What is the target, and how does the starting design sit on it? The target is a helix-turn-helix protein from Betaproteobacteria, possibly one domain of a longer chain; proteins with this fold commonly bind DNA. Everything described here, structures and outcomes alike, is a computed prediction, not an assay result.

Target sequence: MDAERTPPTMTYAEMKEKMLSDPAVRAEYERIEREEMPMLDAILKARKEAGLTQAQVAERMGTKATAVARLENALITGKPSPSLNTLRKYAAALGKNLEVRFS
Starting design: MSPEERERLIESSAEMLRLMKIFIDAEDPEDLRTYLDAMEKLVEKNPDDELLDAAFGLAKYIFDGLESGDPEDIEEARAQVERVRREMQ

Here is the predicted structure of the unmutated complex.
Amino acid sequence: MDAERTPPTMTYAEMKEKMLSDPAVRAEYERIEREEMPMLDAILKARKEAGLTQAQVAERMGTKATAVARLENALITGKPSPSLNTLRKYAAALGKNLEVRFS
Amino acid sequence: MSPEERERLIESSAEMLRLMKIFIDAEDPEDLRTYLDAMEKLVEKNPDDELLDAAFGLAKYIFDGLESGDPEDIEEARAQVERVRREMQ
């Protein structure tokens, strides 16, 4: 329900502090930051640097804009995990190469 | 709360914090919409959690302001983005 535009009463800092006060949430957040964010940051940055919309990426991949939106949503949420082949096609549409390293 | 509900809330809470970080750094409305939709799914999975609801509400408030077409609402939404960025550091 949206009767009127009103600012939220709780700040982001307060929300984050309350969520992270749960040690299990803190552990999972730190895992995401360590294990998932470096790859996600690189992927999200690549499309921005290419200056392409989801529709333009879709055209280059030979698919629909909705499929690219679902791919990016899956990358953001981690579910379902896209195949390496799908990621390779996505990277190629952006003019990039997908490289995998084990550190 | 059941063990399954507890685990889902833990995962959703951590994921919400990740999504907010990505959302605040986004510039393209198409990207903002994608991230907001993902946040909404986390709220839907945990309908009784007030913190997830509050976080989504902040993101939606920002998004609605940026997409309002009203210069005052856009300016306020951008100020909120900048405030959140400072709070993340």
């Amino acid at each position: 329900m949206d009767a009127e535009r009103t600012p939220p009463t709780m700040t982001y800092a307060e929300m984050k502090e309350k969520m992270l006060s749960d040690p299990a949430v803190r552990a999972e957040y730190e895992r995401i930051e360590r294990e998932e964010m470096p790859m996600l940051d690189a992927i999200l940055k690549a499309r921005k640097e290419a200056g392409l919309t989801q529709a333009q990426v879709a055209e280059r991949m030979g698919t629909k804009a909705t499929a690219v939106a679902r791919l990016e949503n899956a990358l953001i949420t981690g579910k379902p995990s896209p195949s390496l082949n799908t990621l390779r096609k996505y990277a190629a549409a952006l003019g990039k190469n997908l490289e995998v390293r084990f550190s | 709360m059941s063990p399954e509900e507890r685990e889902r809330l833990i995962e959703s809470s951590a994921e919400m914090l990740r999504l907010m970080k990505i959302f605040i750094d986004a510039e393209d409305p198409e990207d903002l919409r994608t991230y907001l939709d993902a946040m909404e799914k986390l709220v839907e999975k945990n309908p009784d959690d007030e913190l997830l609801d509050a976080a989504f509400g902040l993101a939606k408030y920002i998004f609605d302001g940026l997409e309002s077409g009203d210069p005052e609402d856009i300016e306020e939404a951008r100020a909120q983005v900048e405030r959140v960025r400072r709070e993340m550091q």

The starting design is an 89-residue minibinder made of four helices. In its predicted pose, helix 1 supplies much of the contact: Leu17 nestles among the target's Tyr12, Lys16, Met19, Leu20 and Tyr29, while Ile10 rests on Ala24 and Val25. From helix 3, Leu58 meets the target's Pro8, Tyr12 and Met15, and Tyr61 covers the loop from Arg5 to Pro8. Charged pairs sit further out, such as binder Arg6 with target Asp22. This is the first working design.

## K21P

What happens if Lys21, in helix 1, becomes proline? The lysine forms a salt bridge with the target's Glu33, and proline carries no charge to replace it.

The variant ranks level with the working design, which stays as it is. Pro21 only grazes the target's Tyr12, and the salt bridge is gone. That bridge probably adds little to the predicted affinity, perhaps because exposed charge pairs also give up contact with water.

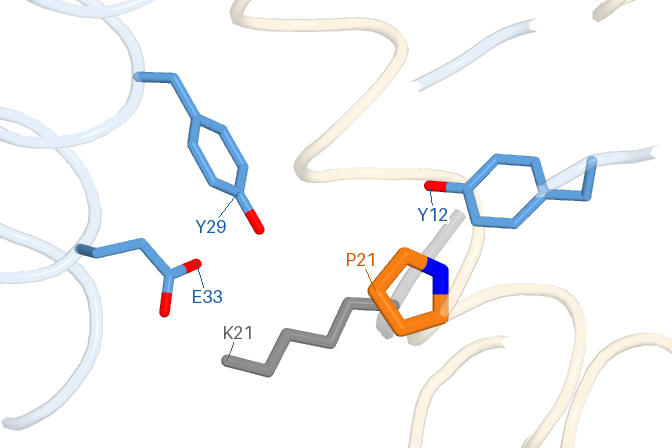
Close-up of K21P, with the old side chain in gray, the new one in orange and target residues Tyr12, Tyr29 and Glu33 in blue. In every panel, a dashed line is a polar contact in that particular model; some don't hold up in repeat predictions, and the text doesn't count them.

## E15R+E27A

Can two acidic residues be exchanged at once? Glu15, in helix 1, lies near the target's Glu36, which has the same negative charge. Glu27, in the loop after that helix, makes only slight contact with the target's Lys48.

The calculation favors this variant, and it becomes the working design. Arg15 now forms a salt bridge with Glu36, rests on Ile32 and Thr77, and hydrogen-bonds to the backbone of Thr77, despite having Arg31 nearby. Ala27 still just brushes Lys48. Swapping repulsion for attraction at Glu36 is a likely reason, but the two changes came together and the gain can't be divided between them.

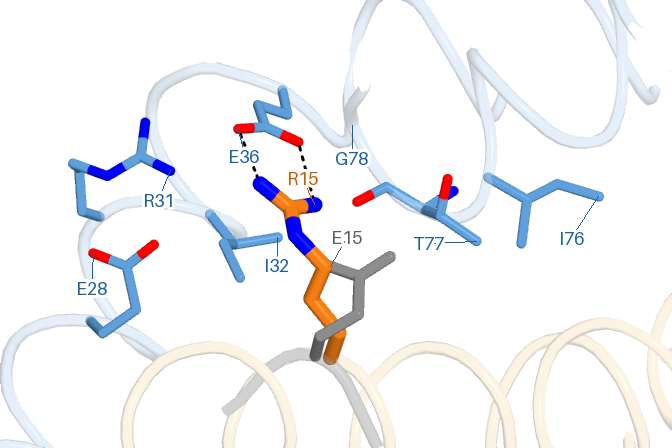
Close-up of E15R beside target residues Glu28, Arg31, Ile32, Glu36, Ile76 and Thr77.

## A27Y

Would a large aromatic ring do more in the loop than Ala27, which only brushes the target's Lys48?

There is no real difference in rank, so alanine stays. Tyr27 finds no lasting contact with the target, and nearby Asp31 loses its salt bridge with Lys48. The extra size seems to have nothing to rest against here.

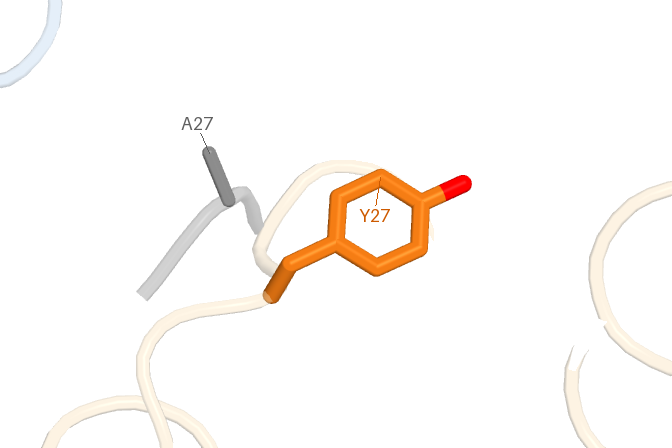
Close-up of A27Y, with the old binder laid onto the new pose and no target residue close enough to be drawn.

## E87D

How much does the length of an acidic side chain matter at position 87? Glu87, in helix 4, lies against the target's Tyr12 and Ala13 and hydrogen-bonds to the backbone of both.

Shortening it leaves the rank unchanged, and the working design is kept. Asp87 still touches both residues but hydrogen-bonds only to the backbone of Ala13. Aspartate has the same charge and similar polarity, which may be why so little changes.

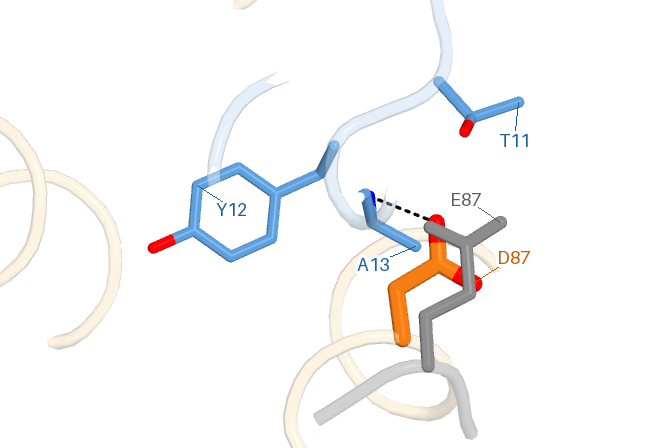
Close-up of E87D with target residues Thr11, Tyr12 and Ala13.

## M88F

Does Met88, near the end of helix 4, do better as an aromatic residue? The methionine rests on the target's Tyr12.

Predicted affinity is about the same, and the change is not carried forward. Phe88 rests on Tyr12 too, so one greasy contact has probably been traded for another.

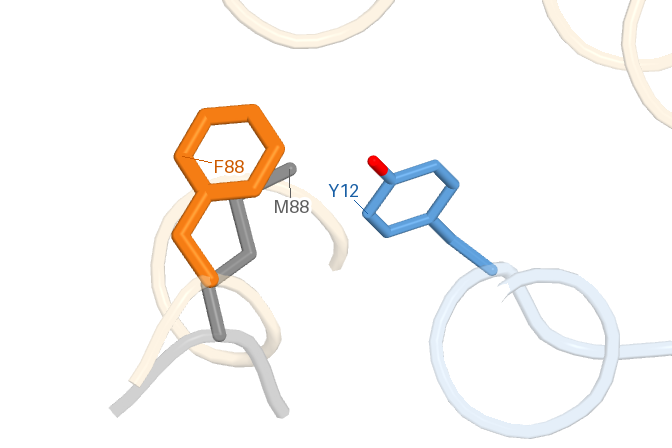
Close-up of M88F with target residue Tyr12.

## D31W+E87H

What if two acidic positions both become aromatic? Asp31, in helix 2, forms salt bridges with the target's Arg47 and Lys48; Glu87 holds Tyr12 and Ala13 as before.

The pair neither gains nor loses rank, and the working design stands. Trp31 spreads over Leu44, Arg47 and Glu72, while His87 keeps only Ala13. New surface contact may offset the lost charge pairs and hydrogen bonds, though the two effects can't be separated.

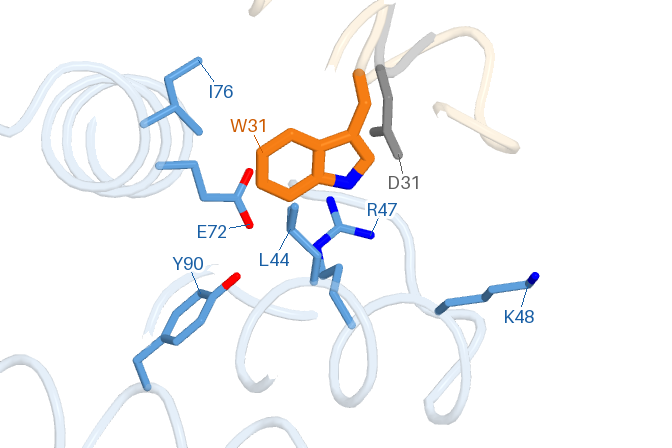
Close-up of D31W with target residues Leu44, Arg47, Lys48, Glu72, Ile76 and Tyr90.

## I22L

Is the exact shape of a greasy side chain important at position 22? Ile22, in helix 1, sits against the target's Met37 and Leu40.

The two versions rank alike, so isoleucine remains. Leu22 reaches Leu40, Asp41, Leu44 and Ile76, but only lightly. Leucine and isoleucine are equal in size and similarly water-avoiding, which fits the small effect.

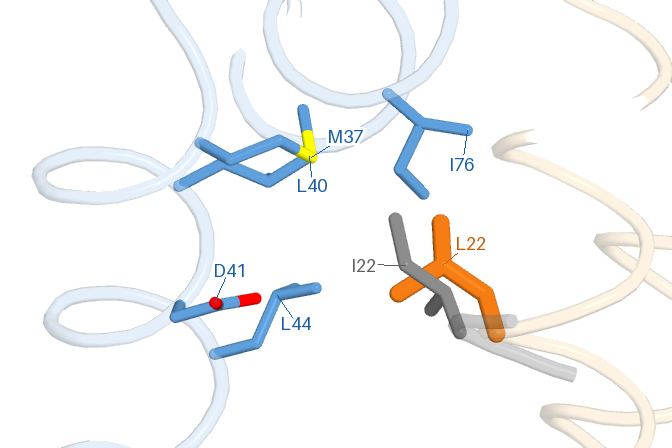
Close-up of I22L with target residues Met37, Leu40, Asp41, Leu44 and Ile76.

## E76D

Can a shorter acid serve at position 76? Glu76, in helix 4, just reaches the target's Arg5.

The result is a tie, and glutamate stays. Asp76 is modelled in a salt bridge with Arg5, yet this brings no predicted benefit. A charge pair on a flexible, water-exposed arginine may simply be worth little.

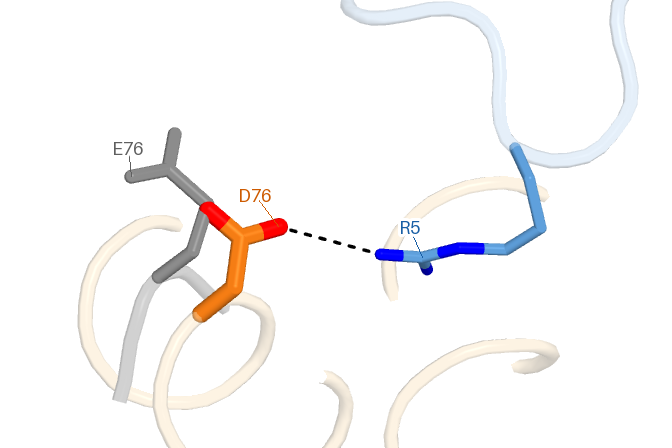
Close-up of E76D with target residue Arg5.

## D31I

What does a purely greasy side chain do at position 31, where Asp31 bridges to the target's Arg47 and Lys48?

It leaves the ranking where it was, and Asp31 is retained. Ile31 lies against Glu72 and both salt bridges disappear. As these surface bridges can go at no predicted cost, they are probably not what holds the complex together.

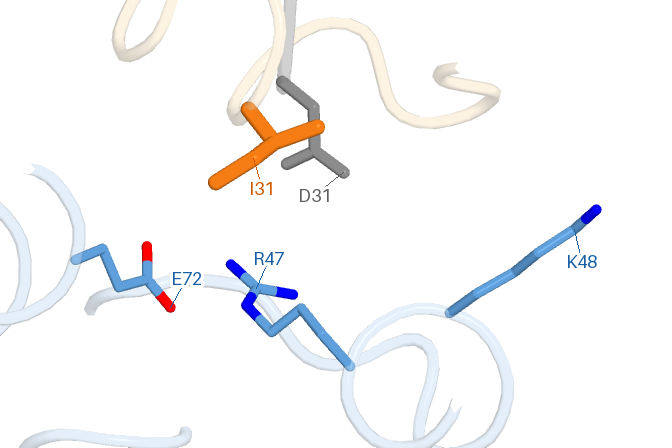
Close-up of D31I with target residues Arg47, Lys48 and Glu72.

## E11K

What follows from reversing the charge at position 11? Glu11, in helix 1, forms a salt bridge with the target's Lys79.

The variant ranks higher and becomes the working design. Lys11 gives up that bridge and lies along the target's Glu28 instead. A positive side chain beside an acidic residue is a plausible source of the gain. It comes even though Arg15 loses its hydrogen bond to Thr77 and Asp31 its bridge to Lys48.

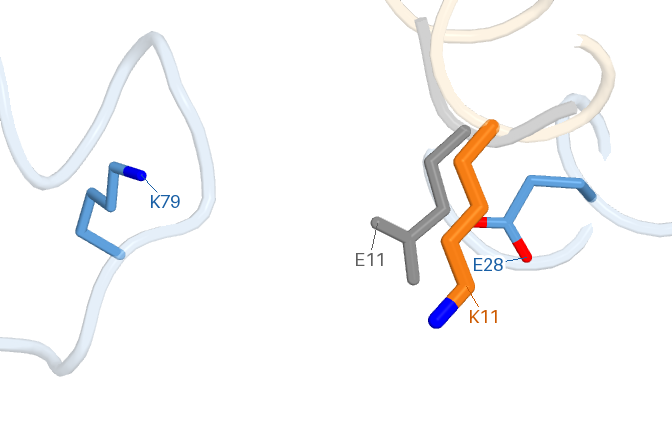
Close-up of E11K with target residues Glu28 and Lys79.

## L58M

Could a more flexible side chain fill the same space as Leu58? This helix 3 residue sits against the target's Pro8, Tyr12 and Met15.

Neither version has a predicted advantage, so leucine stays. Met58 keeps all three contacts and adds Thr11, while neighboring Ala55 takes over from Ala54 against Met15. Both side chains are greasy and of similar bulk, which likely explains the tie.

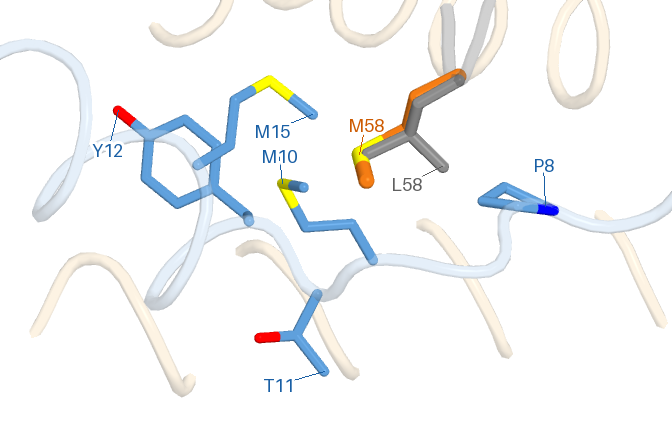
Close-up of L58M with target residues Pro8, Met10, Thr11, Tyr12 and Met15.

## D53W

Can a big side chain create a contact where there was none? Asp53, in helix 3, has no lasting contact with the target.

The rank does not move, and the change is dropped. Trp53 doesn't settle on the target either, so even a large ring appears to be out of useful reach.

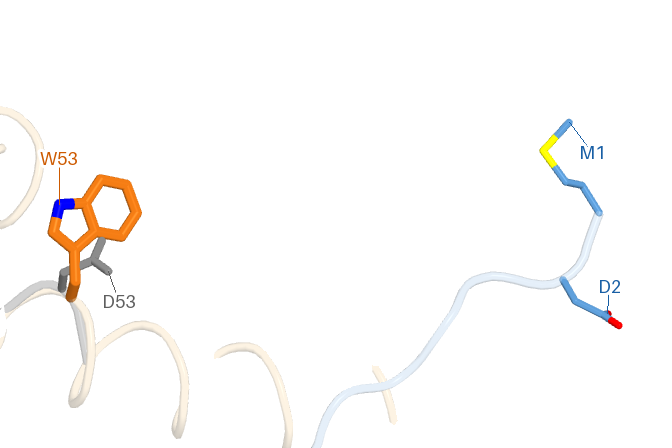
Close-up of D53W with target residues Met1 and Asp2.

## M20W

Is there room for tryptophan at position 20? Met20, in helix 1, rests on the target's Tyr12.

The calculation shows no preference, and methionine remains. Trp20 covers both Tyr12 and Met15, and Lys21 regains its bridge to Glu33, but Leu17 loses Tyr12. The added contact may do no more than make up for what shifts nearby.

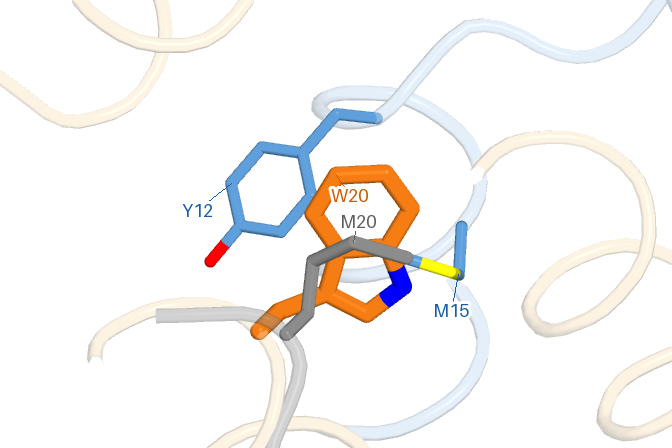
Close-up of M20W with target residues Tyr12 and Met15.

## K60Q

Does it matter if Lys60, a helix 3 residue without lasting target contact, loses its charge?

Apparently not: the variant is on a par with the working design, which is kept. Gln60 makes no lasting contact either. A residue this detached would be expected to have little influence.

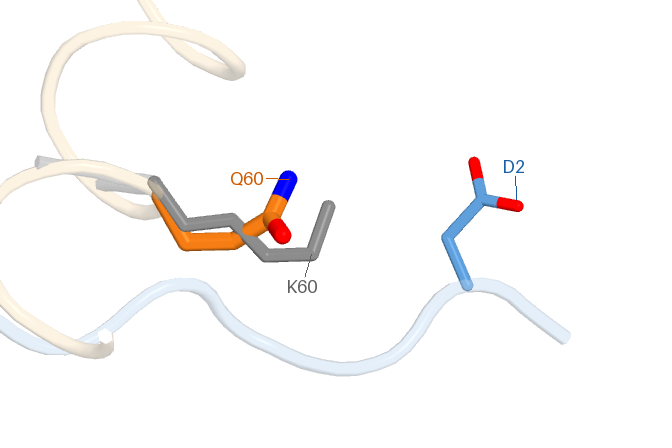
Close-up of K60Q with target residue Asp2.

## D64M+D73Y

What if two acids near the target's Arg5 are replaced together? Asp64, in helix 3, and Asp73, in helix 4, each touch that arginine only slightly.

Predicted affinity holds steady, and neither change is adopted. Tyr73 rests on Arg5 and hydrogen-bonds to the backbone of Glu4, Met64 grazes Glu4, and binder Asp70 picks up a salt bridge with Arg5. The contacts look richer, and they don't explain why the rank stays put.

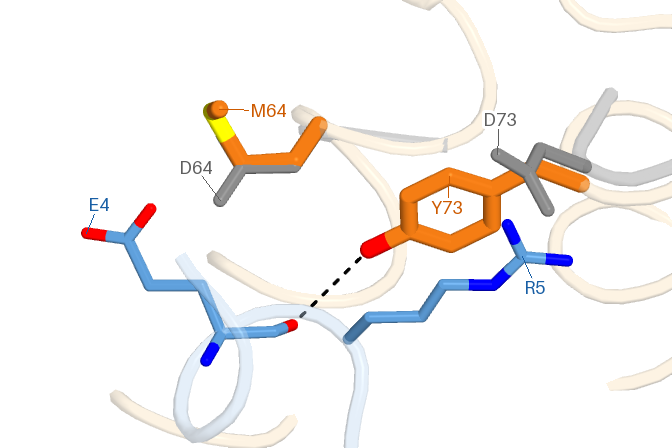
Close-up of D64M+D73Y with target residues Glu4 and Arg5.

## R18H

Is a long, charged side chain the best fit in the middle of helix 1? Arg18 lies against the target's Ile32 and Met37.

Histidine is favored by the calculation, and the variant becomes the working design. His18 keeps both contacts, adds Tyr29 and Glu33, and hydrogen-bonds to the backbone of Tyr29. A smaller ring that is both polar and aromatic probably suits this mixed surface better.

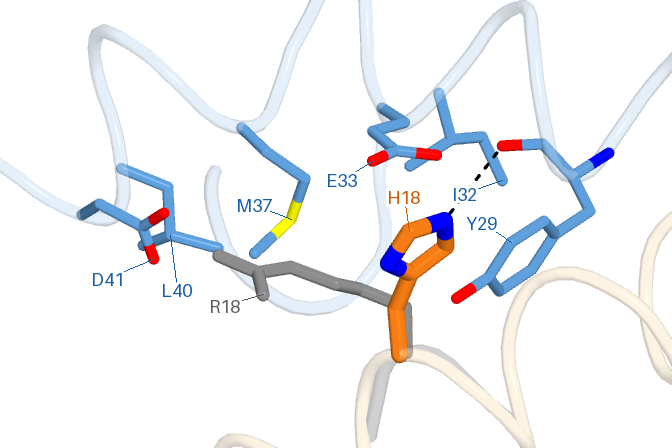
Close-up of R18H with target residues Tyr29, Ile32, Glu33, Met37, Leu40 and Asp41.

## A27D+L58M

Do a loop acid and a helix 3 methionine work as a pair? Ala27 brushes the target's Lys48, and Leu58 meets Pro8, Tyr12 and Met15.

The pair ranks no differently, and the working design stays. Asp27 forms a salt bridge with Lys48, and Met58 touches Pro8, Thr11 and Tyr12 but not Met15. Leu17 also loses Tyr12, so gains and losses may cancel.

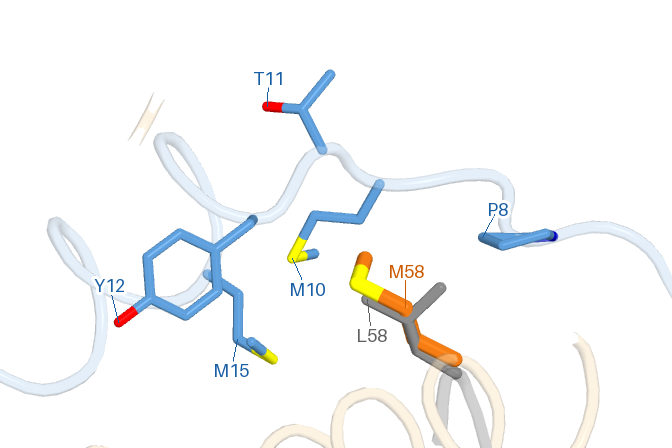
Close-up of L58M from the A27D+L58M variant, with target residues Pro8, Met10, Thr11, Tyr12 and Met15.

## A27D

And the loop acid alone, in place of Ala27 with its slight touch on Lys48?

It too comes out even, and alanine is kept. Asp27 again pairs with Lys48. Opposite charges do meet, but in an exposed loop the pairing probably earns little.

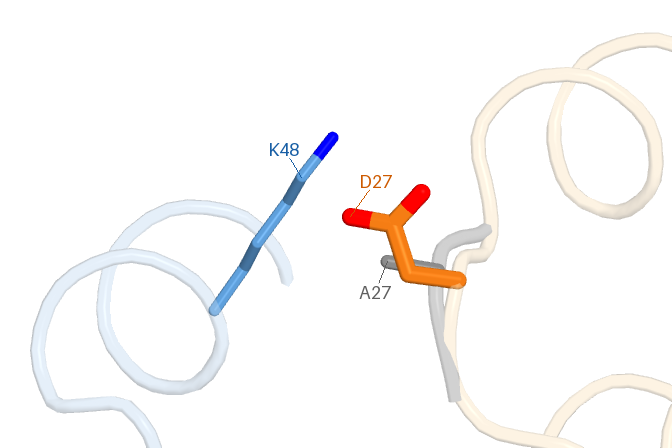
Close-up of A27D with target residue Lys48.

## R15A

How much rests on Arg15 itself? It bridges to the target's Glu36 and lies on Ile32 and Thr77, with Arg31 close by.

Cut back to alanine, the variant ranks lower, and Arg15 stays. Ala15 has only faint contact with Ile32, Ile76 and Thr77. Binder Thr34 gains contacts with Gln54 and Ala69, but Tyr35 loses Ile76. A small, uncharged side chain can't replace the bridge to Glu36, which is the likely reason.

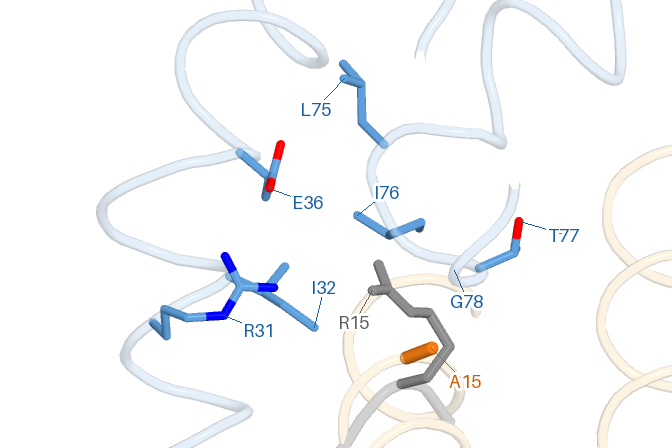
Close-up of R15A with target residues Arg31, Ile32, Glu36, Leu75, Ile76 and Thr77.

## The final design

Which design is the overall best? It is the one carrying E11K+E15R+R18H+E27A, and it ranks far higher than the starting design.

Final design: MSPEERERLIKSSARMLHLMKIFIDAADPEDLRTYLDAMEKLVEKNPDDELLDAAFGLAKYIFDGLESGDPEDIEEARAQVERVRREMQ

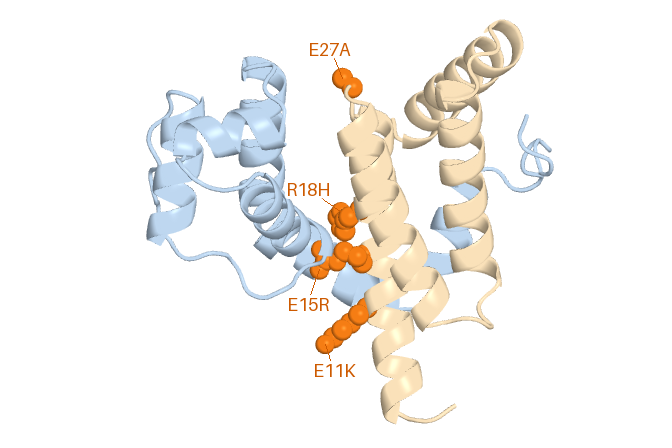
The whole final complex, with the target in pale blue, the binder in pale orange and the side chains that differ from the start as orange spheres.

## What this target wants from a binder

Which positions matter most? The predictions favor attention to one face of helix 1, which runs past the target's acidic stretch from Glu28 to Glu36. Position 15 wants a long, basic side chain: arginine arrived in a favored pair, and trimming it to alanine was disfavored. Position 11 favors lysine over glutamate, and position 18 favors histidine over arginine, each on the strength of a single comparison.

Where is there freedom? Greasy contacts tolerate similar replacements: isoleucine or leucine at 22, leucine or methionine at 58, methionine or an aromatic at 20 and 88. Leu17 and Tyr61 have broad contacts but were never changed, so their importance is only presumed. At 27, alanine, tyrosine and aspartate rank alike, and the benefit of removing the original glutamate was never isolated.

What is best avoided? Acidic side chains facing Glu28 or Glu36 look like poor choices, though the evidence at 15 is shared with E27A. It is also unwise to count every new salt bridge as progress: those to Arg5, Glu33, Arg47 and Lys48 came or went with no clear predicted effect. Nor did larger or uncharged side chains help at 53 and 60, which lie away from the target.